# Side-chain replacements in a nanobody against a Suppressor of fused domain protein

The target was a Suppressor of fused domain protein from Micrococcaceae, possibly one domain of a longer chain.

Target sequence: MAHLVEHLEQYLGTIAVGWSKDADGHPQHAQVIRLVDGPIEGVTSYSTLGLSRYPLAVPGKASVRMELLIMVRSGHFERFVPSILQQLVDGVIHQGRAPLRGEVIGPWGPLDPDTGLEAFYFGIPVYQPKAFATCEDPEGPIVISWLMPLYPAEAGFVSTHGWPALEDLLAEHDPDLTDWRRPSLPVHTI

Starting nanobody (VHH, 125 residues): DVQLVESGGGLVQPGGSLRLSCAASGFTRIIPVSGWFRQAPGKEREFIGAINGFNGNAYYAISERGRFTISRDNSKNTLYLQMNSLRPEDTAVYYCAALVNILGNQYRPEDYDYWGQGTLVTVSS

This is the structural model for those sequences.
Amino acid sequence: MAHLVEHLEQYLGTIAVGWSKDADGHPQHAQVIRLVDGPIEGVTSYSTLGLSRYPLAVPGKASVRMELLIMVRSGHFERFVPSILQQLVDGVIHQGRAPLRGEVIGPWGPLDPDTGLEAFYFGIPVYQPKAFATCEDPEGPIVISWLMPLYPAEAGFVSTHGWPALEDLLAEHDPDLTDWRRPSLPVHTI
Amino acid sequence: DVQLVESGGGLVQPGGSLRLSCAASGFTRIIPVSGWFRQAPGKEREFIGAINGFNGNAYYAISERGRFTISRDNSKNTLYLQMNSLRPEDTAVYYCAALVNILGNQYRPEDYDYWGQGTLVTVSS
């Protein structure tokens, strides 16, 4: 835990708030933390803290340890992010299987009333140096999995054309993936 | 023992209103999507709308906007569908459903893990 906290603060900023219980006061399997004043100006990061205590299966491989990351423009769309992460932690632990790069979850309807984003894509955190993606912990490495919010049409595109095609579009168009009002990728015109 | 039980169906005249209920029991984990579907005779199940379990927001198929309202009472573990301005083409069996698999797509009936038995709504012209 101390190595993980140091790793997260080094790359994401200072821990300002933590949640160990849901809105109804029930204990959660992992904490959610809000990190501010990081190196990316105008961005607030939310991370799980303790999902890594639950080994997650990977088919045909050793289990993995991971934490989940959401990044959002500071002061925008933050209200529901802790609840989203709390619910995703519970879902991932229940499945017992690691969500891998390229996987999409949802759509589940709008993630916030003021956005059309409805799903998440599991990716490598590309806004930080490569060293961020894995925390070297004495009990084994911890993967930092970045949740990129997607529109329903983008989620459908991954299902039809595969995740490498989505990442090609992301590389071509370079949208601000922390902006939950970003324009949709042109998934209908490729 | 997970159960979803719909109630409140029946016969209604065109232009009328009806409120359907879906009592949920036996769920021990977060439900990402709680939704309503309907199936008219000879047709496939059709998505009406759902509540996002992450933020409690309801959202709807475009064709149903403005006539139907979905709400949830967490103290009673009950999902509601308020239907107004009913038309004969709204005649169908109405189902509530729960999607708990985080990889599921809310717009696809086959992705929902639990279903109620259905309640018949008949709108008689």

The site centered on a target helix, roughly F80 to Q95, and a neighboring strand and loop, E103 to P113. Numbering runs sequentially along each chain and follows no antibody scheme. Nothing here was measured: the structures and binding outcomes are all predictions. Each mutant was made from, and compared with, the best design so far, called the template.

## 1. I102S

This CDR3 mutant ranked about level with the template and was not kept. Isoleucine had rested against target G91. Serine instead hydrogen-bonded to the backbone of target Q87, while its own backbone bonded to target W108. New contacts also appeared elsewhere, including a salt bridge from binder R29 to target D90, but brought no net gain.

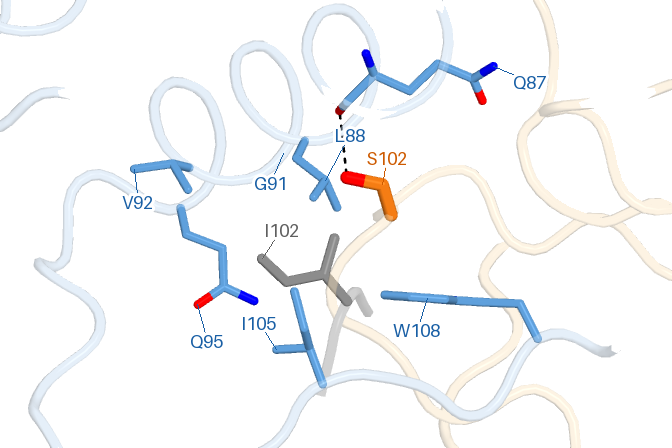
I102S among target Q87, L88, G91, Q95 and W108, with the old side chain gray, the new one orange and target residues blue. Each close-up shows one of several predicted models, with close polar atoms joined by dashes; some don't hold up in repeat predictions, and the text doesn't count them.

## 2. N105V

Replacing N105 in CDR3 with valine was predicted to diminish binding. Asparagine had packed against target P107, whereas the mutant could not be placed reliably on the target. Valine branches close to the backbone and may have restricted the shape of CDR3.

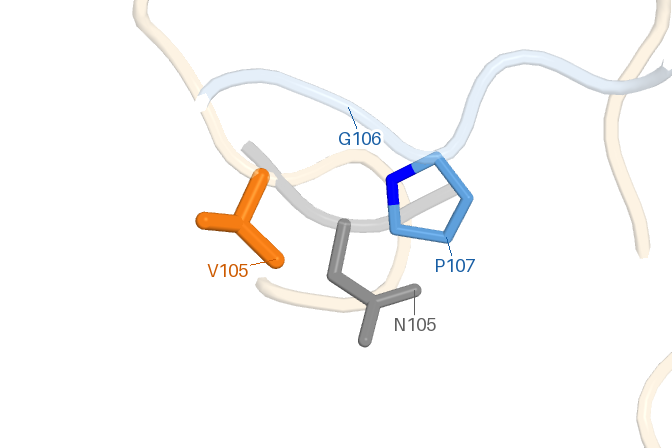
N105V beside target G106 and P107.

## 3. F54Q

The CDR2 replacement F54Q ranked lower. The phenylalanine had packed against target I84, Q87, L88 and W108, bridging helix and loop, with a backbone hydrogen bond to target S83. Glutamine gave no trustworthy complex. A flexible, polar side chain was probably a poor substitute for a ring in this largely hydrophobic spot.

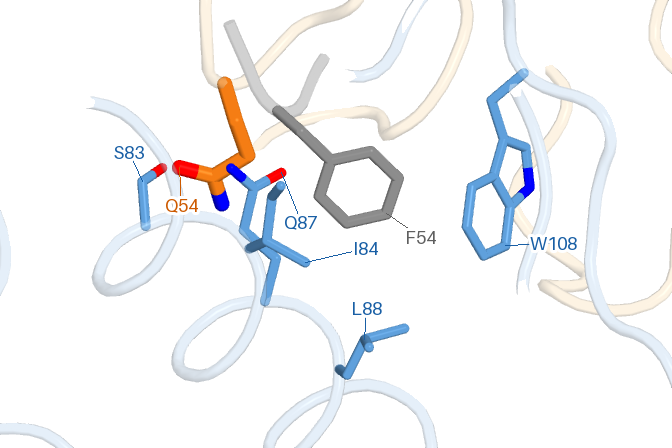
F54Q laid onto the template's pose, with target S83, I84, Q87, L88 and W108.

## 4. N105R

With arginine at binder position 105, the mutant was expected to be a weaker binder. Its placement was too uncertain to show what became of the contact with target P107. Arginine is polar, like asparagine, but its length or charge may have been unsuitable.

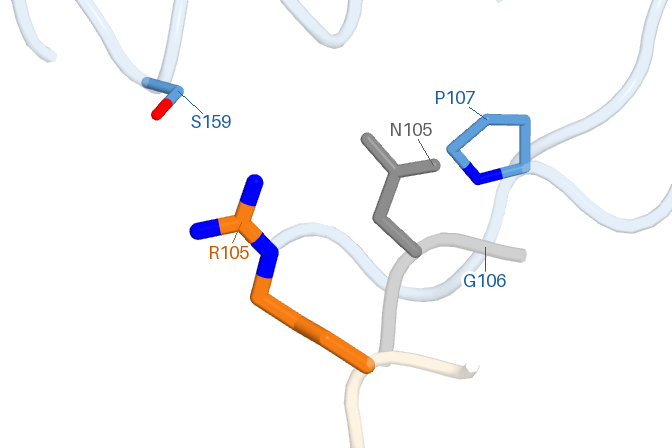
N105R near target G106, P107 and S159.

## 5. F54V

F54V also ranked below the template, and no dependable binding mode emerged. Valine is hydrophobic but presumably too short to span target I84, L88 and W108 as the ring had. Together with F54Q, this suggested that the position needed both size and nonpolar surface.

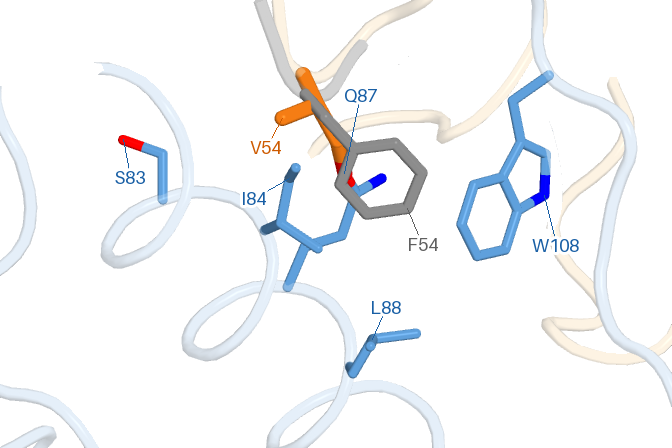
F54V with target S83, I84, Q87, L88 and W108.

## 6. N105Y

Tyrosine in place of binder N105 was predicted to diminish binding. Aromatic rings often stack well on proline, yet even with target P107 nearby, the complex remained uncertain. Branched, charged and aromatic replacements had all fallen short, so asparagine's compact shape or backbone preferences may have mattered more than its modest contact implied.

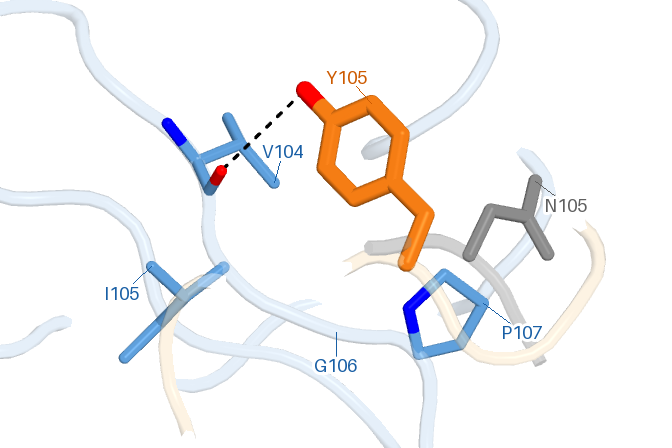
N105Y alongside target V104, I105, G106 and P107.

## 7. Y59L

The CDR2 mutant Y59L ranked lower, leaving the starting design as the template. Tyrosine had lain along target W108, G109 and P110 and hydrogen-bonded to the W108 backbone. Leucine has neither a flat ring nor a hydroxyl, which may explain why the mutant found no convincing position.

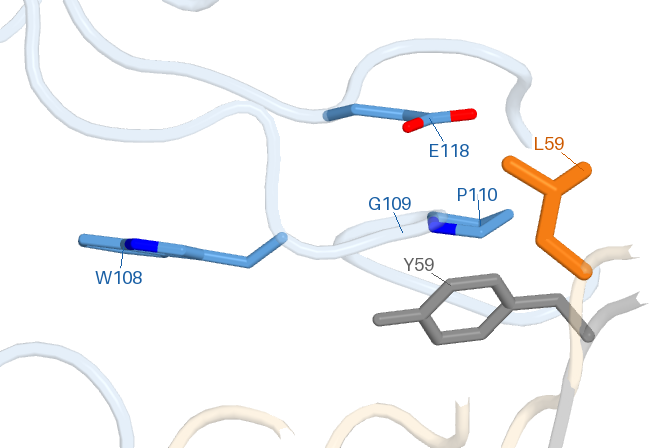
Y59L near target W108, G109, P110 and E118.

## 8. L103W

L103W in CDR3 ranked far higher and became the template. Leucine had packed only against target I105. Tryptophan kept that contact, reached target Q95, R97 and P99, and hydrogen-bonded to target E103. The broad indole, with its hydrogen-bond donor, plausibly suited this mixed polar and nonpolar patch in this design, although binder Y59 lost its packing on target W108 and G109.

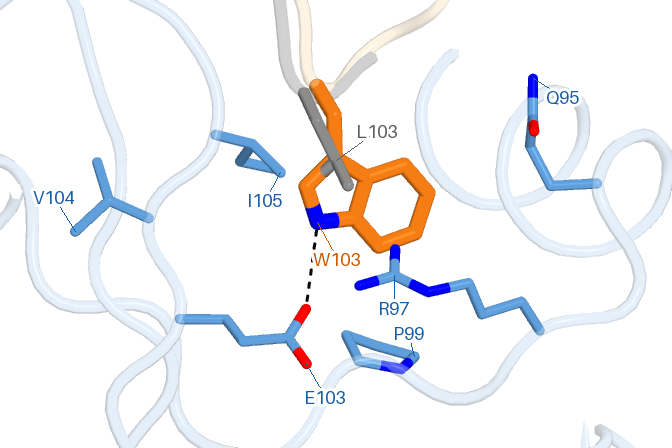
L103W among target Q95, R97, P99, E103 and I105.

## 9. R29S

R29S in CDR1 was expected to make a weaker binder and was set aside. Arginine had leaned on target H94, while serine made no lasting contact, probably for lack of reach. The hydrogen bond from binder W103 to target E103 also disappeared, so the effect may have extended beyond CDR1.

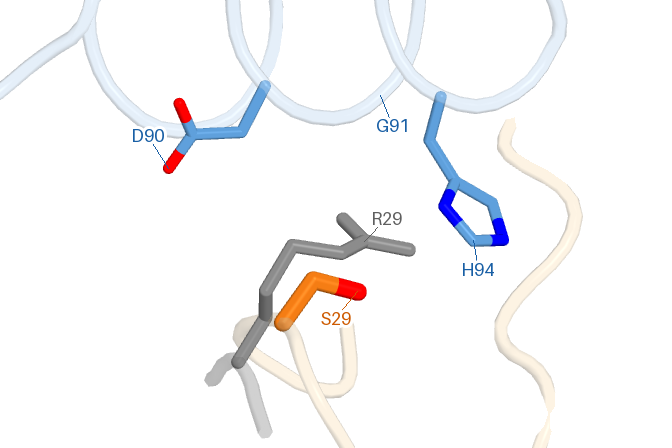
R29S facing target D90, G91 and H94.

## 10. P32L

Replacing P32 in CDR1 with leucine was predicted to boost binding, and this was carried forward. Proline had made no consistent contact, whereas leucine packed against target Q87 and W108, likely filling unused space between helix and loop. Losing proline's rigidity may also have helped.

Other contacts shifted too. Binder R29 gained a hydrogen bond to target H94, and binder F54 traded target L88 for L111. Binder N52 and I102 lost hydrogen bonds to the backbones of target G109 and G106, respectively.

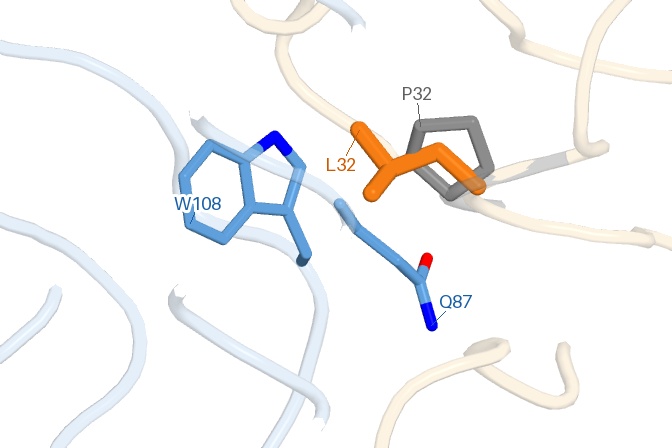
P32L beside target Q87 and W108.

## 11. N52M

The CDR2 mutant N52M ranked lower and was dropped. Asparagine had hydrogen-bonded to the backbone of target W108 and P110; methionine only packed against target W108 and G109. Binder R29 also lost its hold on target H94. Exposed backbone needs polar partners, and nonpolar packing apparently did not make up for their loss.

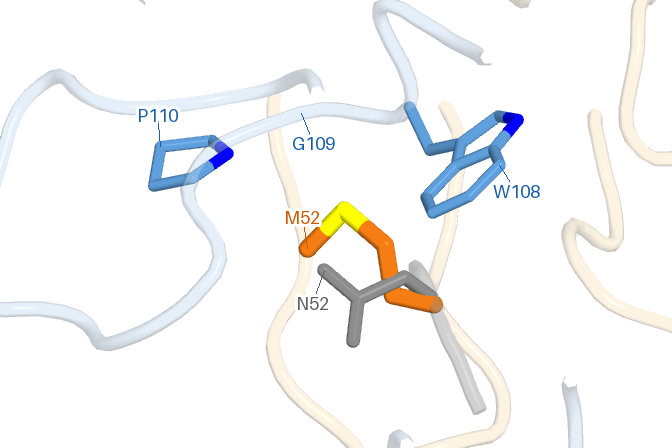
N52M next to target W108, G109 and P110.

## 12. Q106S

The CDR3 mutant Q106S was expected to be a stronger binder and took over as the template. Serine preserved the backbone-to-backbone hydrogen bond with target P107 and the packing on target W108, and added a side-chain bond to the P107 backbone.

Binder Y59 regained its hydrogen bond to the target W108 backbone and its packing on W108 and G109, though binder I102 lost a backbone bond to target W108. The short hydroxyl side chain may have allowed a closer fit around the loop.

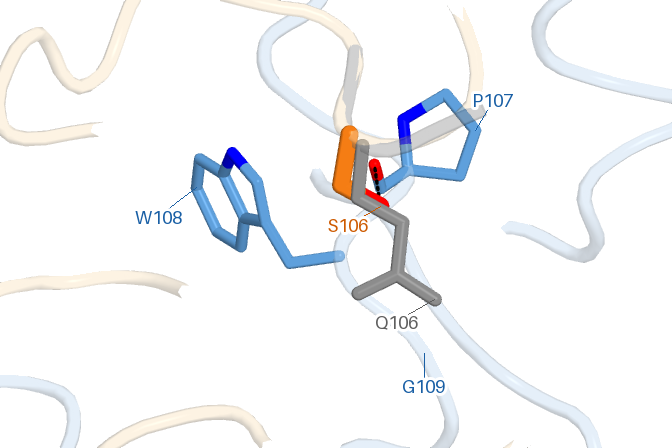
Q106S with target P107, W108 and G109.

## 13. I30H

I30H in CDR1 left the ranking essentially unchanged, so the template stood. Isoleucine's packing against target Q87 gave way to a histidine hydrogen bond with target D22, outside the main site. The exchange appeared to be roughly even.

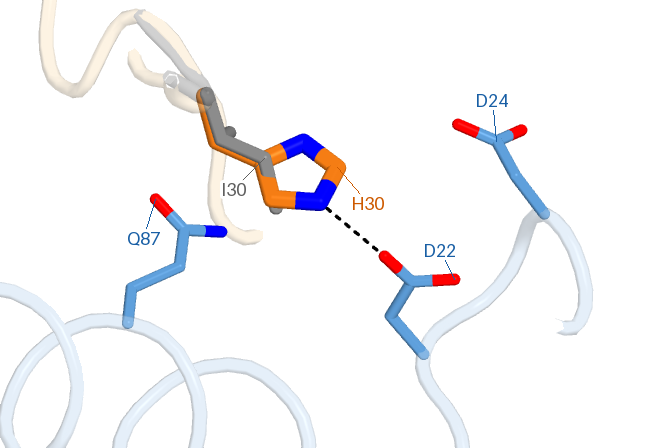
I30H near target D22, D24 and Q87.

## 14. N57G

Glycine at CDR2 position 57 was predicted neither to boost nor to diminish binding, and N57 stayed. Asparagine had touched target P113, and glycine held no steady contact. That interaction therefore seemed to contribute little.

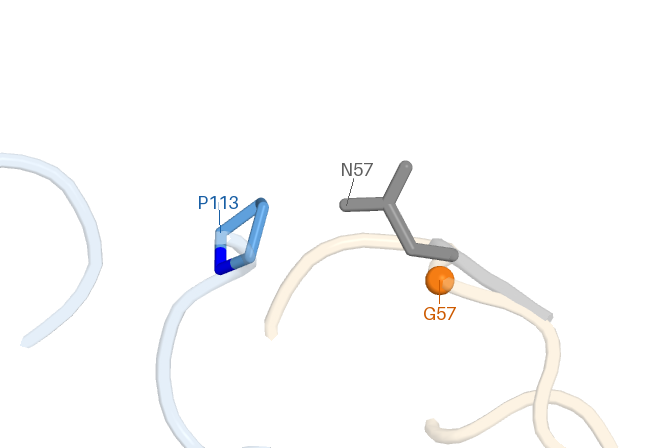
N57G beside target P113.

## 15. W103T

W103T ranked about the same as the template, which kept its tryptophan. The indole had covered target Q95, R97, P99, E103, I105 and F122. Threonine only grazed target Q95, R97 and I105, and binder S106 stopped packing on target W108.

The contacts did not explain this tie, given the large gain from L103W. Perhaps P32L and Q106S had reduced the dependence on position 103, or leucine had been particularly unsuitable there. Bulk alone could not account for both results.

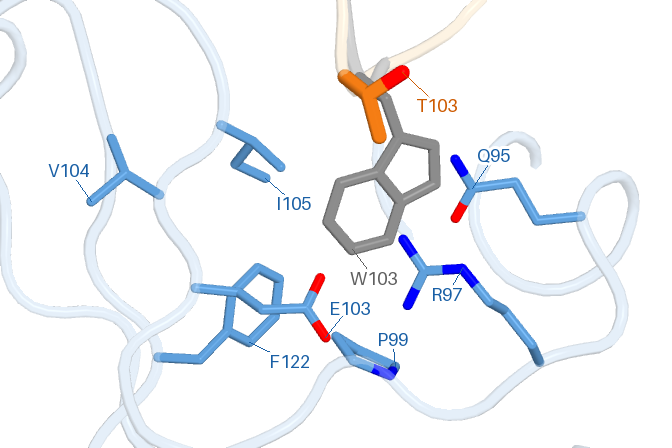
W103T among target Q95, R97, P99, E103, I105 and F122.

## 16. L32I

The CDR1 replacement L32I ranked on a par with the template and was not adopted. Isoleucine retained the packing on target W108 but not Q87, while binder I102 recovered its backbone bond to target W108. Either aliphatic shape seemed adequate here.

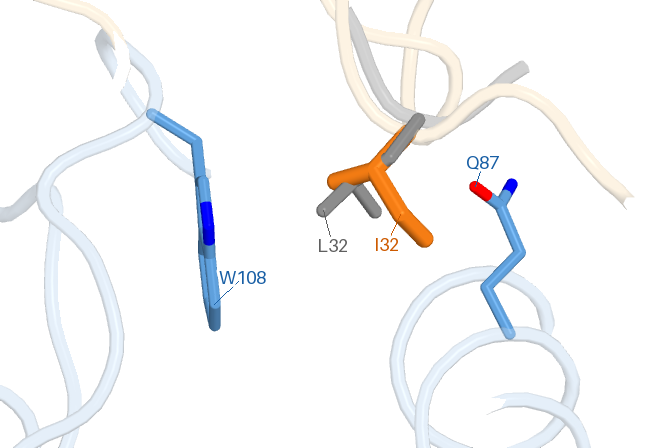
L32I next to target Q87 and W108.

## What this target wants from a binder

The best design was mutant 12, carrying L103W, P32L and Q106S. It ranked far higher than the start, and its interface was predicted with confidence.

Final sequence: DVQLVESGGGLVQPGGSLRLSCAASGFTRIILVSGWFRQAPGKEREFIGAINGFNGNAYYAISERGRFTISRDNSKNTLYLQMNSLRPEDTAVYYCAALVNIWGNSYRPEDYDYWGQGTLVTVSS

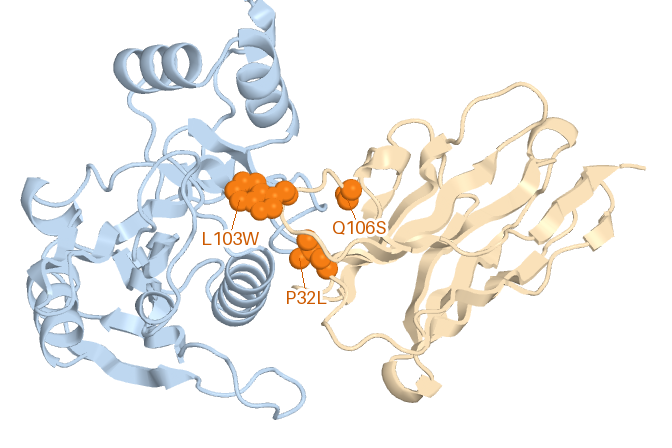
The final complex, with the target pale blue, the binder pale orange and the side chains from P32L, L103W and Q106S as orange spheres.

The predictions favored nonpolar packing between the target helix and W108, supplied by an aromatic ring at binder position 54 and leucine or isoleucine at 32. Along the target backbone from P107 to L111, they favored hydrogen-bonding partners: binder N52, Y59 and a small S106. Binder N55 also bonded there but was never varied. Long, charged R29 was preferred opposite target D90 and H94, and asparagine at binder position 105 beside target P107. At binder position 103, tryptophan was strongly favored over leucine, although threonine matched it in the later template.

The predictions argued against removing the rings of binder F54 or Y59, shortening R29 to serine, making N52 nonpolar, or putting valine, arginine or tyrosine at 105. Binder positions 30, 57 and 102 each tolerated the replacement tried, so gaining or losing a modelled contact did not by itself make a design better or worse.